# Designing a minibinder against Erysipelothrix dihydrofolate reductase

The target is dihydrofolate reductase from Erysipelothrix sp., and the binder is a 63-residue minibinder.

Target sequence: MFKIIVALDSDLAIGYQGWMPWDLPEDLQHFKDTTDGSNLLMGSTTFMGLKRPLPNRKTYVVSSKPVAESENVVWVSDLTTFINKHKNSDTDIFVCGGASIYKQLLPYTKEMIISLVNGKHKSDTLFPSFEAELFDKQLIKTYVDFKVFRYIRKGEIA

Starting binder sequence: MLTEEELLAKFAAKYGVDPDVVEDNMRFFDEDGRELTVEELIELLSPDFDENFEKGIKFKRII

Folding the sequences together gives this model.
Amino acid sequence: MFKIIVALDSDLAIGYQGWMPWDLPEDLQHFKDTTDGSNLLMGSTTFMGLKRPLPNRKTYVVSSKPVAESENVVWVSDLTTFINKHKNSDTDIFVCGGASIYKQLLPYTKEMIISLVNGKHKSDTLFPSFEAELFDKQLIKTYVDFKVFRYIRKGEIA
Amino acid sequence: MLTEEELLAKFAAKYGVDPDVVEDNMRFFDEDGRELTVEELIELLSPDFDENFEKGIKFKRII
């Protein structure tokens, strides 16, 4: 099943000029702790911004252009087919962005792990708006500069 | 002169994260927004890591 992992502020900011608008090392550690040993789904722009594929995680890369494959890097050329294959699977796939990938996966996402970053930030990239009442919201952990919430969809995915 | 491993360990201690988090997900920049190489970081930080770190090295992440 699909799980979104994202850090955003109260205005849904997720990026500015290709980077996160904040520098929160504890959120980066949280990302590793949450996703380590799991499967990731991301867009090609996000993937190409990494210095290397993240170790110990199988990464599915959505791209219209071929992506060099390896044991842990798999090209996804047809996102619709990929979604239909995995949306009801027992295997978890963490959706890691960017904004277009979040928007396309949100209707099929059973669970979201959201880091709500304190304050408001200059941004050119937003997380898609969503109906929060469609989810049960649970506070998982509080840090000095952000809080982690778990959102669990109440009804059926699309 | 710091080694790469010592540099990663010092960043990891400073940020409270695992060294592989630093190596995999953090990119470092000077005050002018230029990305610094590992060699440049070693040269800049070897004399006194704590003091020189506070003088304007910033990290950024994509994911």

Every structure and every outcome below is computed, resting on a model's own scoring of the interface, and nothing has been measured.

## 1. Arginine 61 to glutamine

The first design changes arginine 61, in a loop near the binder's C-terminus, to glutamine. The modelled interface improves, and the substitution is carried forward.

In the starting design, Arg61 forms a salt bridge with the target's Asp27 and packs against Met20, Asp27 and Leu28, while its backbone hydrogen-bonds with the backbone of Met20. Gln61 keeps that backbone pairing and the packing on Met20 and Leu28. It gives up the salt bridge, but its side chain gains a hydrogen bond to the backbone of the target's Leu24. Two small contacts made by neighboring binder residues, Ile62 with Thr46 and Ile63 with Cys96, also disappear.

A likely reason for the gain is that a neutral, polar side chain can satisfy the target's backbone here without carrying a charge into a partly apolar patch.

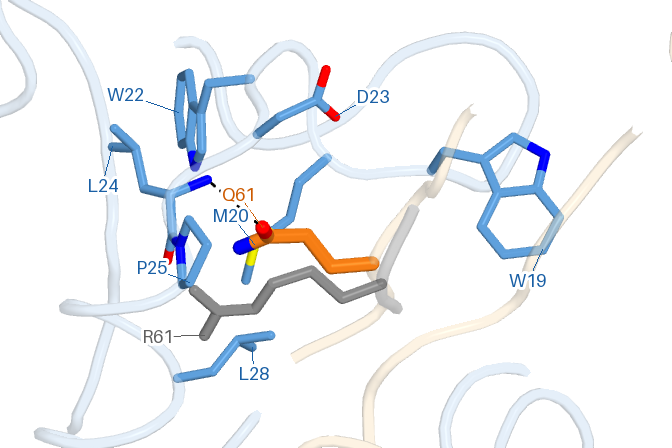
Binder residue 61 changes from arginine (gray) to glutamine (orange), with target residues including Met20, Leu24 and Leu28 in blue. Here and below, any dashes link polar atoms that lie close in one sampled model; the text follows the consensus of the predictions, so the two can differ.

## 2. Glutamine 61 to isoleucine

The next design returns to the same loop position and replaces glutamine 61 with isoleucine. Predicted affinity decreases, so glutamine stays in the parent.

Ile61 is not short of neighbors. It packs on the target's Met20, Asp23, Leu24, Pro25 and Leu28, a wider set than Gln61 touches. What vanishes is the hydrogen bonding: both the side-chain bond to the backbone of Leu24 and the backbone pairing with Met20 are absent from the model.

The comparison suggests that extra apolar contact does not make up for lost hydrogen bonds at this position. Isoleucine has no polar group in its side chain with which to replace the one glutamine provides.

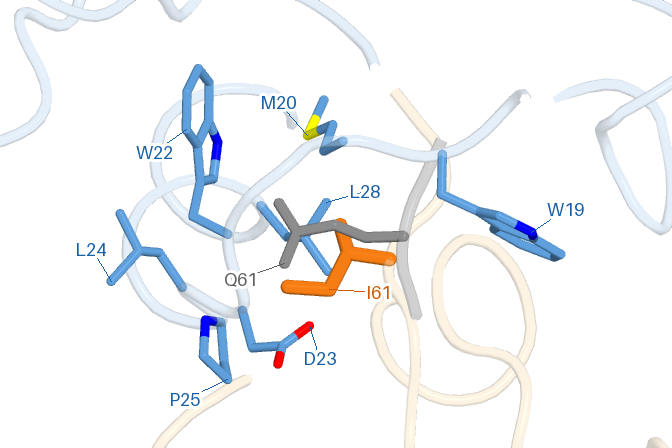
Glutamine 61 to isoleucine, shown beside the target's Met20, Asp23, Leu24 and Leu28.

## 3. Arginine 27 to glutamine

Here arginine 27, on the binder's first strand, becomes glutamine. The design performs about as well as the parent in silico, and the parent is kept.

Arg27 packs on the target's Trp19 and Lys51, and its side chain hydrogen-bonds to the backbone of Gly49. Gln27 reproduces all of this. The only recorded difference lies elsewhere, where the binder's Ile62 picks up a contact with Thr46.

The even result fits the unchanged contacts. It also hints that the positive charge of arginine contributes little here, which is unsurprising for a side chain lying close to another positive charge, the target's Lys51.

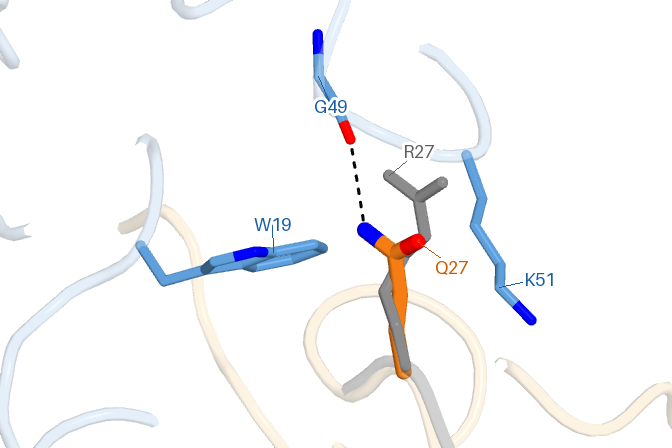
Arginine 27 to glutamine, with the target's Trp19, Gly49 and Lys51.

## 4. Glutamate 23 to leucine

This design replaces glutamate 23, on the binder's second helix, with leucine. Predicted affinity is essentially unchanged, and the substitution is not carried forward.

In the parent, Glu23 packs on the target's Arg52 and forms a salt bridge with it. Leu23 cannot form that bridge, and it makes only glancing contact with Lys51 and Arg52.

Losing an ion pair might be expected to cost more. One reading is that this salt bridge is worth little in the model, perhaps because charged groups at an exposed edge are already well served by water.

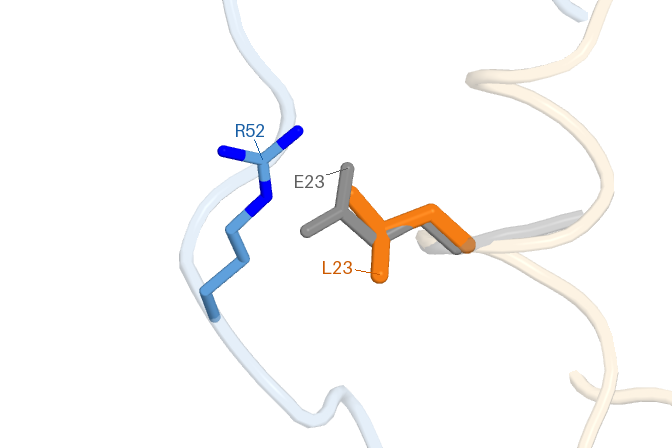
Glutamate 23 to leucine, facing the target's Arg52.

## 5. Phenylalanine 29 to glutamate

Phenylalanine 29, on the first strand, is exchanged for glutamate. The outcome is again level with the parent, which remains in place.

Phe29 packs on the target's Trp19, one aromatic ring against another. Glu29 has no steady contact with the target at all. Around it, the binder's Gln61 gains packing on Asp23 and Leu24, while Asp24 of the binder loses its contact with Pro55 and Arg27 comes near the like charge of Lys51.

So a large, apolar side chain can be swapped for a charged one without a predicted loss. The gains at Gln61 may offset the missing ring, but the contacts do not settle the matter.

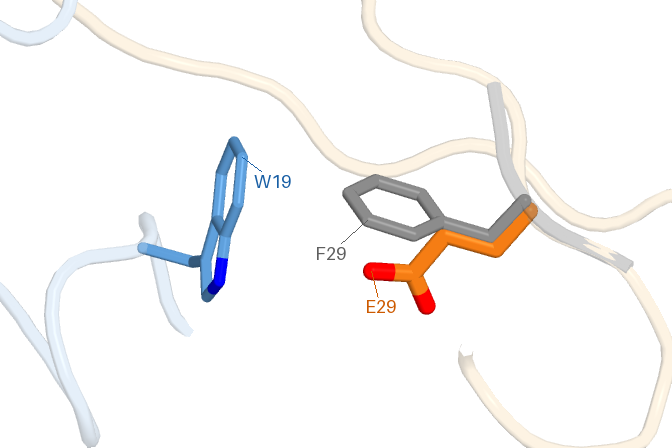
Phenylalanine 29 to glutamate, beside the target's Trp19.

## 6. Aspartate 24 to leucine

On the second helix, aspartate 24 becomes leucine. This design outperforms the parent in silico and replaces it.

Asp24 forms a salt bridge with the target's Arg52 and packs on Leu54 and Pro55. Leu24 surrenders the salt bridge but packs on all three of those residues. Elsewhere, the binder's Gln61 gains contacts with Asp23 and Leu24 of the target.

An apolar side chain is a natural partner for Leu54 and Pro55, which may explain the gain in this parent. The added contacts at Gln61 could contribute as well, so the improvement need not belong to position 24 alone.

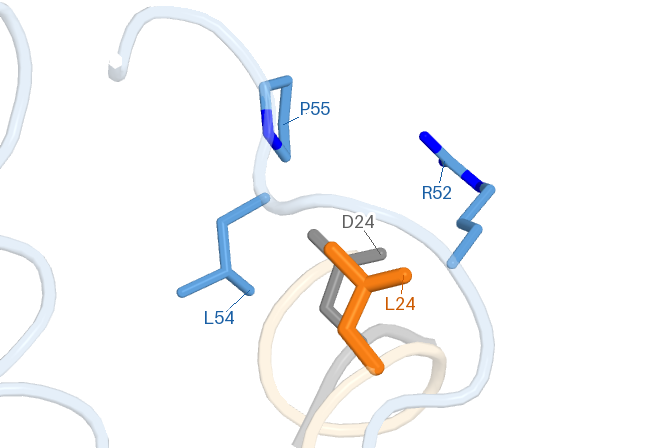
Aspartate 24 to leucine, with the target's Arg52, Leu54 and Pro55.

## 7. Valine 21 to alanine, leucine 24 to lysine and isoleucine 62 to lysine

Three substitutions arrive together: valine 21 to alanine and leucine 24 to lysine, both on the second helix, and isoleucine 62 to lysine in the C-terminal loop. The modelled interface deteriorates severely, and the parent stands.

In the parent, Val21 packs on the target's Leu28, Gln29 and Lys32, Leu24 on Arg52, Leu54 and Pro55, and Ile62 on Gly49. For the new design the model cannot settle on a reliable way of docking the binder, so there are no new contacts to compare.

All three changes remove apolar bulk, and two of them add positive charge, one of these beside the target's Arg52. That combination plausibly weakens the interface, but the design cannot show which substitution does the most harm.

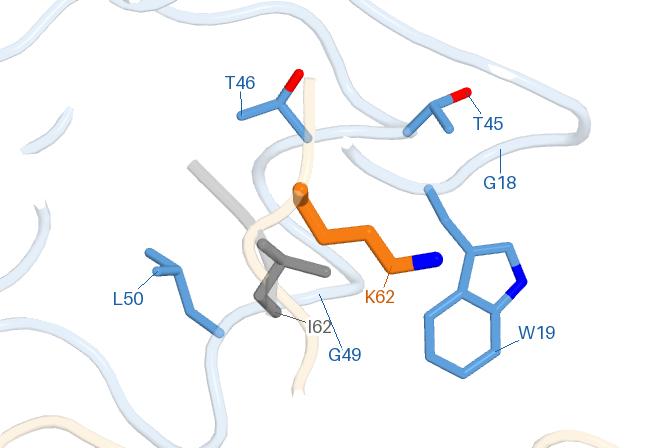
Isoleucine 62 to lysine, near the target's Trp19, Thr46, Gly49 and Leu50.

## 8. Valine 21 to tyrosine

Valine 21 is now changed by itself, to tyrosine. The design is expected to be a much weaker binder than the parent, and valine is retained.

Val21 sits on the second helix and packs on the target's Leu28, Gln29 and Lys32. With tyrosine in its place, the model again loses any dependable placement of the binder, so the fate of those contacts is unknown.

Size is the simplest explanation. Tyrosine is far bulkier than valine, and a small side chain packed against three target residues may leave no room for a ring.

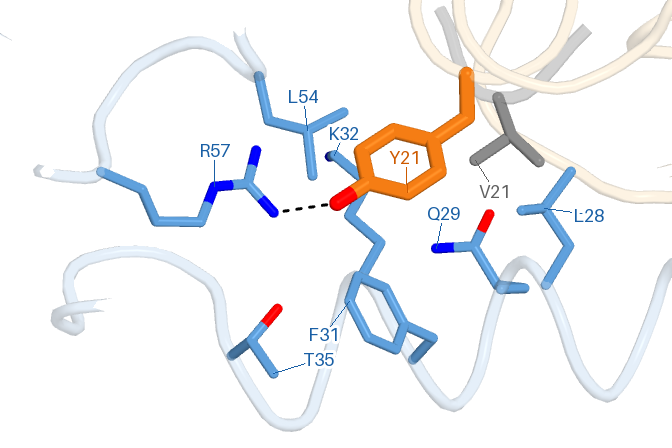
Valine 21 to tyrosine, among the target's Leu28, Gln29, Lys32 and Leu54.

## 9. Valine 17 to lysine, aspartate 20 to glycine and phenylalanine 29 to tyrosine

This design combines valine 17 to lysine in a loop, aspartate 20 to glycine on the second helix, and phenylalanine 29 to tyrosine on the first strand. It brings a very large predicted loss, and none of the three is kept.

The parent's Val17 packs on the target's Pro25 and Gln29, Asp20 packs on Lys32 and forms a salt bridge with it, and Phe29 packs on Trp19. The substituted binder has no trustworthy modelled position on the target, which leaves the new side chains uninterpretable.

Taking a negative charge away from Lys32 and putting a positive one in place of an apolar valine are both plausible causes. The blame cannot be divided among the three from this design.

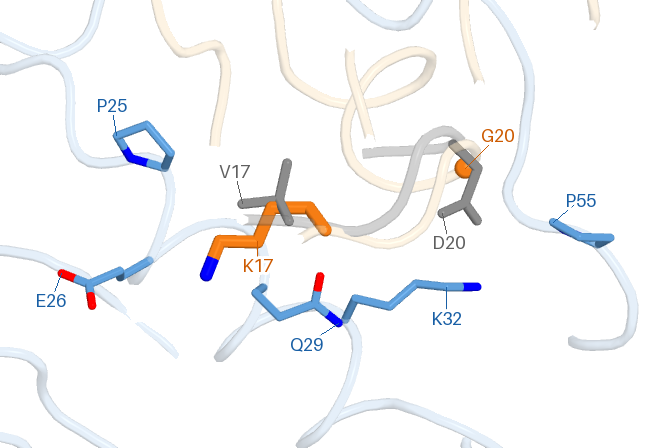
Valine 17 to lysine and aspartate 20 to glycine, near the target's Pro25, Gln29 and Lys32.

## 10. Aspartate 20 to serine

Aspartate 20, on the second helix, is replaced by serine with nothing else altered. The design underperforms the parent in silico, and aspartate remains.

Asp20 packs on the target's Lys32 and pairs with it in a salt bridge. Ser20 is left with only marginal contact with that lysine and no ionic partner.

The loss is consistent with simple electrostatics: serine is polar but neutral, so it cannot offer Lys32 the negative charge that aspartate does.

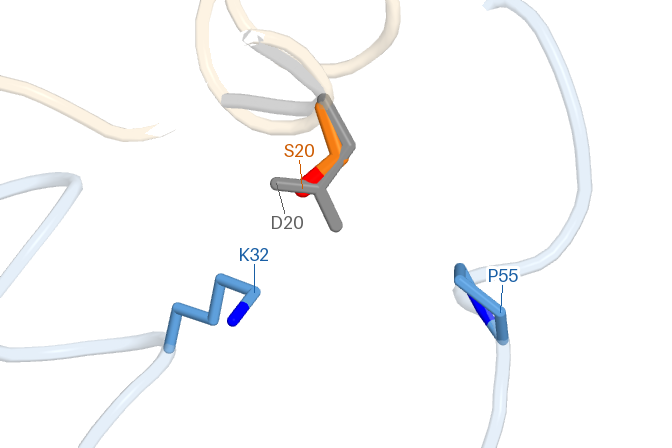
Aspartate 20 to serine, facing the target's Lys32.

## 11. Leucine 24 to aspartate, asparagine 25 to leucine and arginine 27 to tyrosine

Three neighboring positions change at once: leucine 24 to aspartate and asparagine 25 to leucine on the second helix, and arginine 27 to tyrosine on the first strand. Predicted affinity increases by a large margin, and the trio becomes the new parent.

Asp24, the residue found in the starting design, again forms a salt bridge with the target's Arg52 and packs on Pro55, though the contact with Leu54 is gone. Leu25 takes up Leu54 instead, while keeping the packing on Leu28 that Asn25 had. Tyr27 still packs on Trp19 and Lys51, and its side chain hydrogen-bonds to the backbone of both Gly49 and Lys51, where arginine reached only Gly49. The backbones of the binder's Glu23 and Met26 also gain hydrogen bonds to Lys51. Gln61 loses its contacts with Asp23 and Leu24, and Ile63 its contact with Met42.

A fitting inference is that the apolar and aromatic side chains now face suitable partners, but no single substitution can claim the gain.

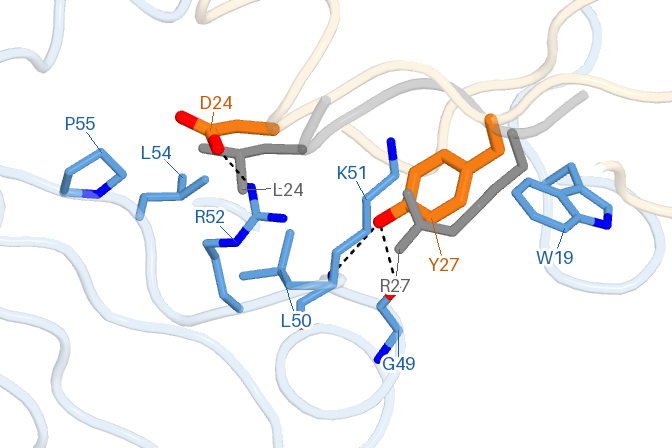
Arginine 27 to tyrosine and leucine 24 to aspartate, with the target's Trp19, Gly49, Lys51, Arg52 and Pro55.

## 12. Aspartate 18 to glutamate

Aspartate 18, in the loop before the second helix, is lengthened to glutamate. The prediction is about even with the parent, which is unchanged.

Asp18 hydrogen-bonds to the target's Gln29 through both backbone and side chain, packs on it, and forms a salt bridge with Lys32, despite the like charge of Asp33 close by. Glu18 repeats every one of these contacts. With the same charge and the same partners, a level outcome is what one would expect.

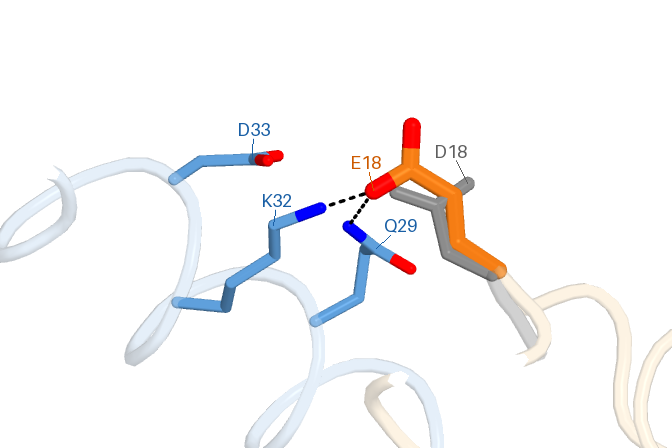
Aspartate 18 to glutamate, with the target's Gln29, Lys32 and Asp33.

## 13. Aspartate 18 to glycine

The same loop residue, aspartate 18, is next cut back to glycine. Once more there is no meaningful predicted change, and aspartate stays.

Gly18 has no side chain with which to reach the target's Lys32 or Gln29, so only the backbone hydrogen bond to Gln29 survives. Nearby, the binder's Val17 loses its packing on Gln29, and Asp20 its packing on Lys32.

Since so much side-chain contact goes without a predicted penalty, the backbone bond may be the more useful part of this position. Relief from the nearby negative charge of Asp33 could also offset some of the loss.

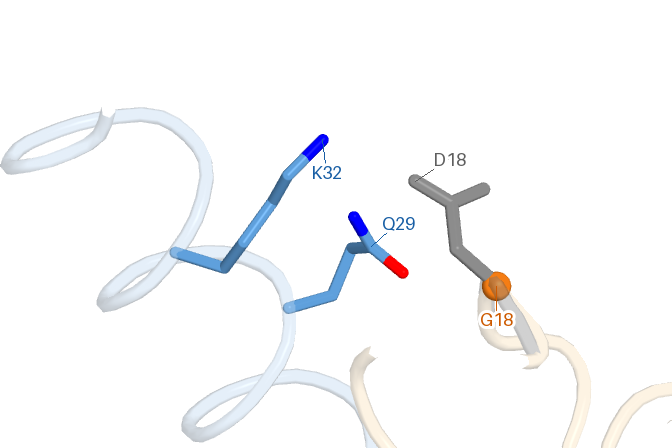
Aspartate 18 to glycine, beside the target's Gln29 and Lys32.

## 14. Isoleucine 62 to valine

In the C-terminal loop, isoleucine 62 is trimmed to valine. The design matches the parent in predicted strength, and isoleucine is kept.

Ile62 packs on the target's Trp19, Gly49 and Leu50. Val62, slightly smaller, holds on to Trp19 and Gly49 but lets go of Leu50, which the binder's Ile63 then contacts. The apolar character of the patch is preserved, which probably accounts for the steady result.

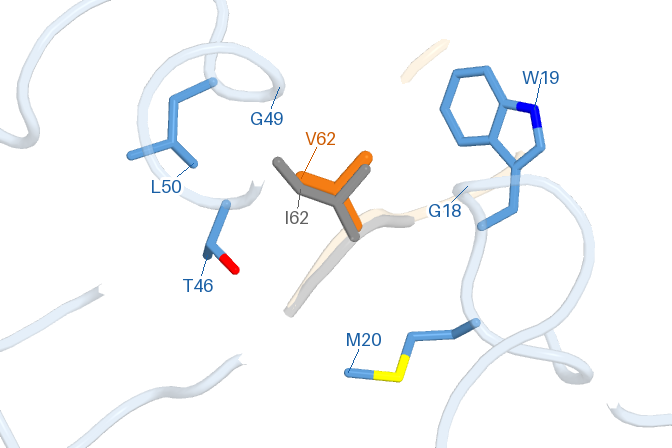
Isoleucine 62 to valine, near the target's Trp19, Gly49 and Leu50.

## 15. Aspartate 20 to glutamate

Aspartate 20, on the second helix, becomes glutamate. The predicted outcome is on a par with the parent, and aspartate is retained.

Asp20 packs on the target's Lys32 and forms a salt bridge with it. Glu20 makes only slight contact with that lysine, and the close ion pair is no longer seen. Serine shows a similarly weak contact at this position, yet it brings a predicted loss. The difference may be that glutamate still carries a negative charge in the neighborhood of Lys32.

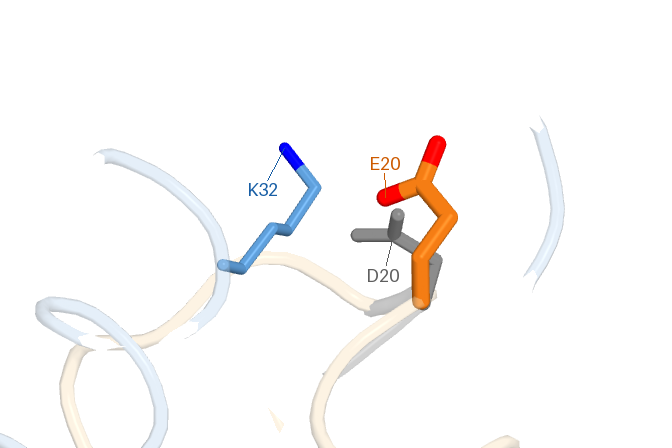
Aspartate 20 to glutamate, facing the target's Lys32.

## 16. Phenylalanine 29 to leucine

The last design changes phenylalanine 29, on the first strand, to leucine. It neither gains nor loses appreciably in silico, so the parent is left as it is.

Leu29 still packs on the target's Trp19, as Phe29 does, and the binder's Phe59 adds a contact with Leu28. Glutamate was also tolerated here, so the prediction seems to depend little on which side chain meets Trp19 from this position.

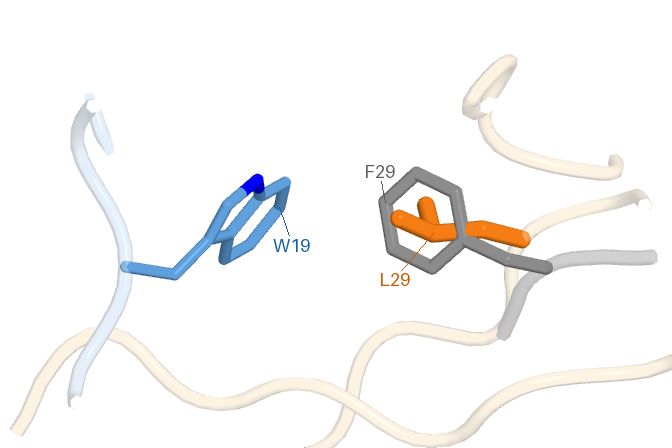
Phenylalanine 29 to leucine, beside the target's Trp19.

## The final design and what this target wants

The best design overall is the one that emerges from the eleventh round. It differs from the starting binder by asparagine 25 to leucine, arginine 27 to tyrosine and arginine 61 to glutamine, and it is expected to be a far stronger binder.

Final binder sequence: MLTEEELLAKFAAKYGVDPDVVEDLMYFFDEDGRELTVEELIELLSPDFDENFEKGIKFKQII

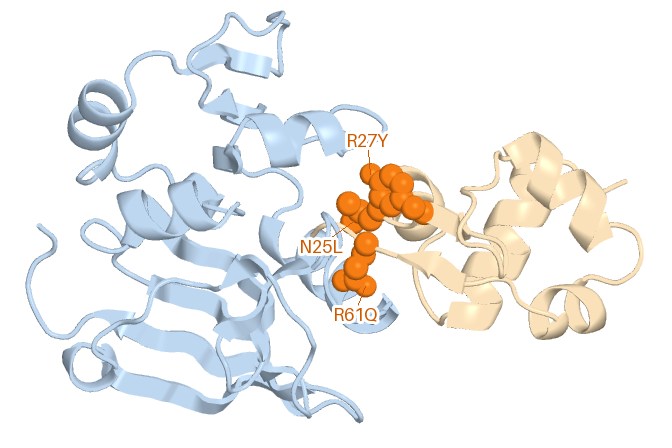
The whole final complex, with the target in pale blue, the binder in pale orange, and the side chains that differ from the start as orange spheres.

The predictions favor a binder that matches each patch of the target in kind. At position 61, they favor a neutral, polar side chain that hydrogen-bonds to the backbone of the target's Leu24: glutamine outperforms both arginine and isoleucine. At position 20, facing Lys32, an acid is preferred. Aspartate and glutamate are level, while serine is worse.

Position 21 calls for a compact, apolar residue against Leu28, Gln29 and Lys32. Valine serves well and tyrosine is strongly disfavored; alanine appears only in a failed combination, so its own effect is unknown. Leucine at 25, against Leu28 and Leu54, and tyrosine at 27, against Trp19 and the backbone of Gly49 and Lys51, belong to the largest predicted gain, but they were never tested apart. Position 24 depends on its surroundings: leucine beats aspartate in one parent, yet aspartate returns as part of the winning trio.

Other positions are forgiving. Residue 18 can be aspartate, glutamate or glycine, and residue 29 phenylalanine, leucine or glutamate, with little predicted change. Leucine is tolerated at 23, and valine at 62.

What the predictions advise against is bulk at position 21 and the loss of negative charge at position 20. Lysine at 17, 24 or 62 also deserves caution, although it was tried only within combinations that failed as a whole.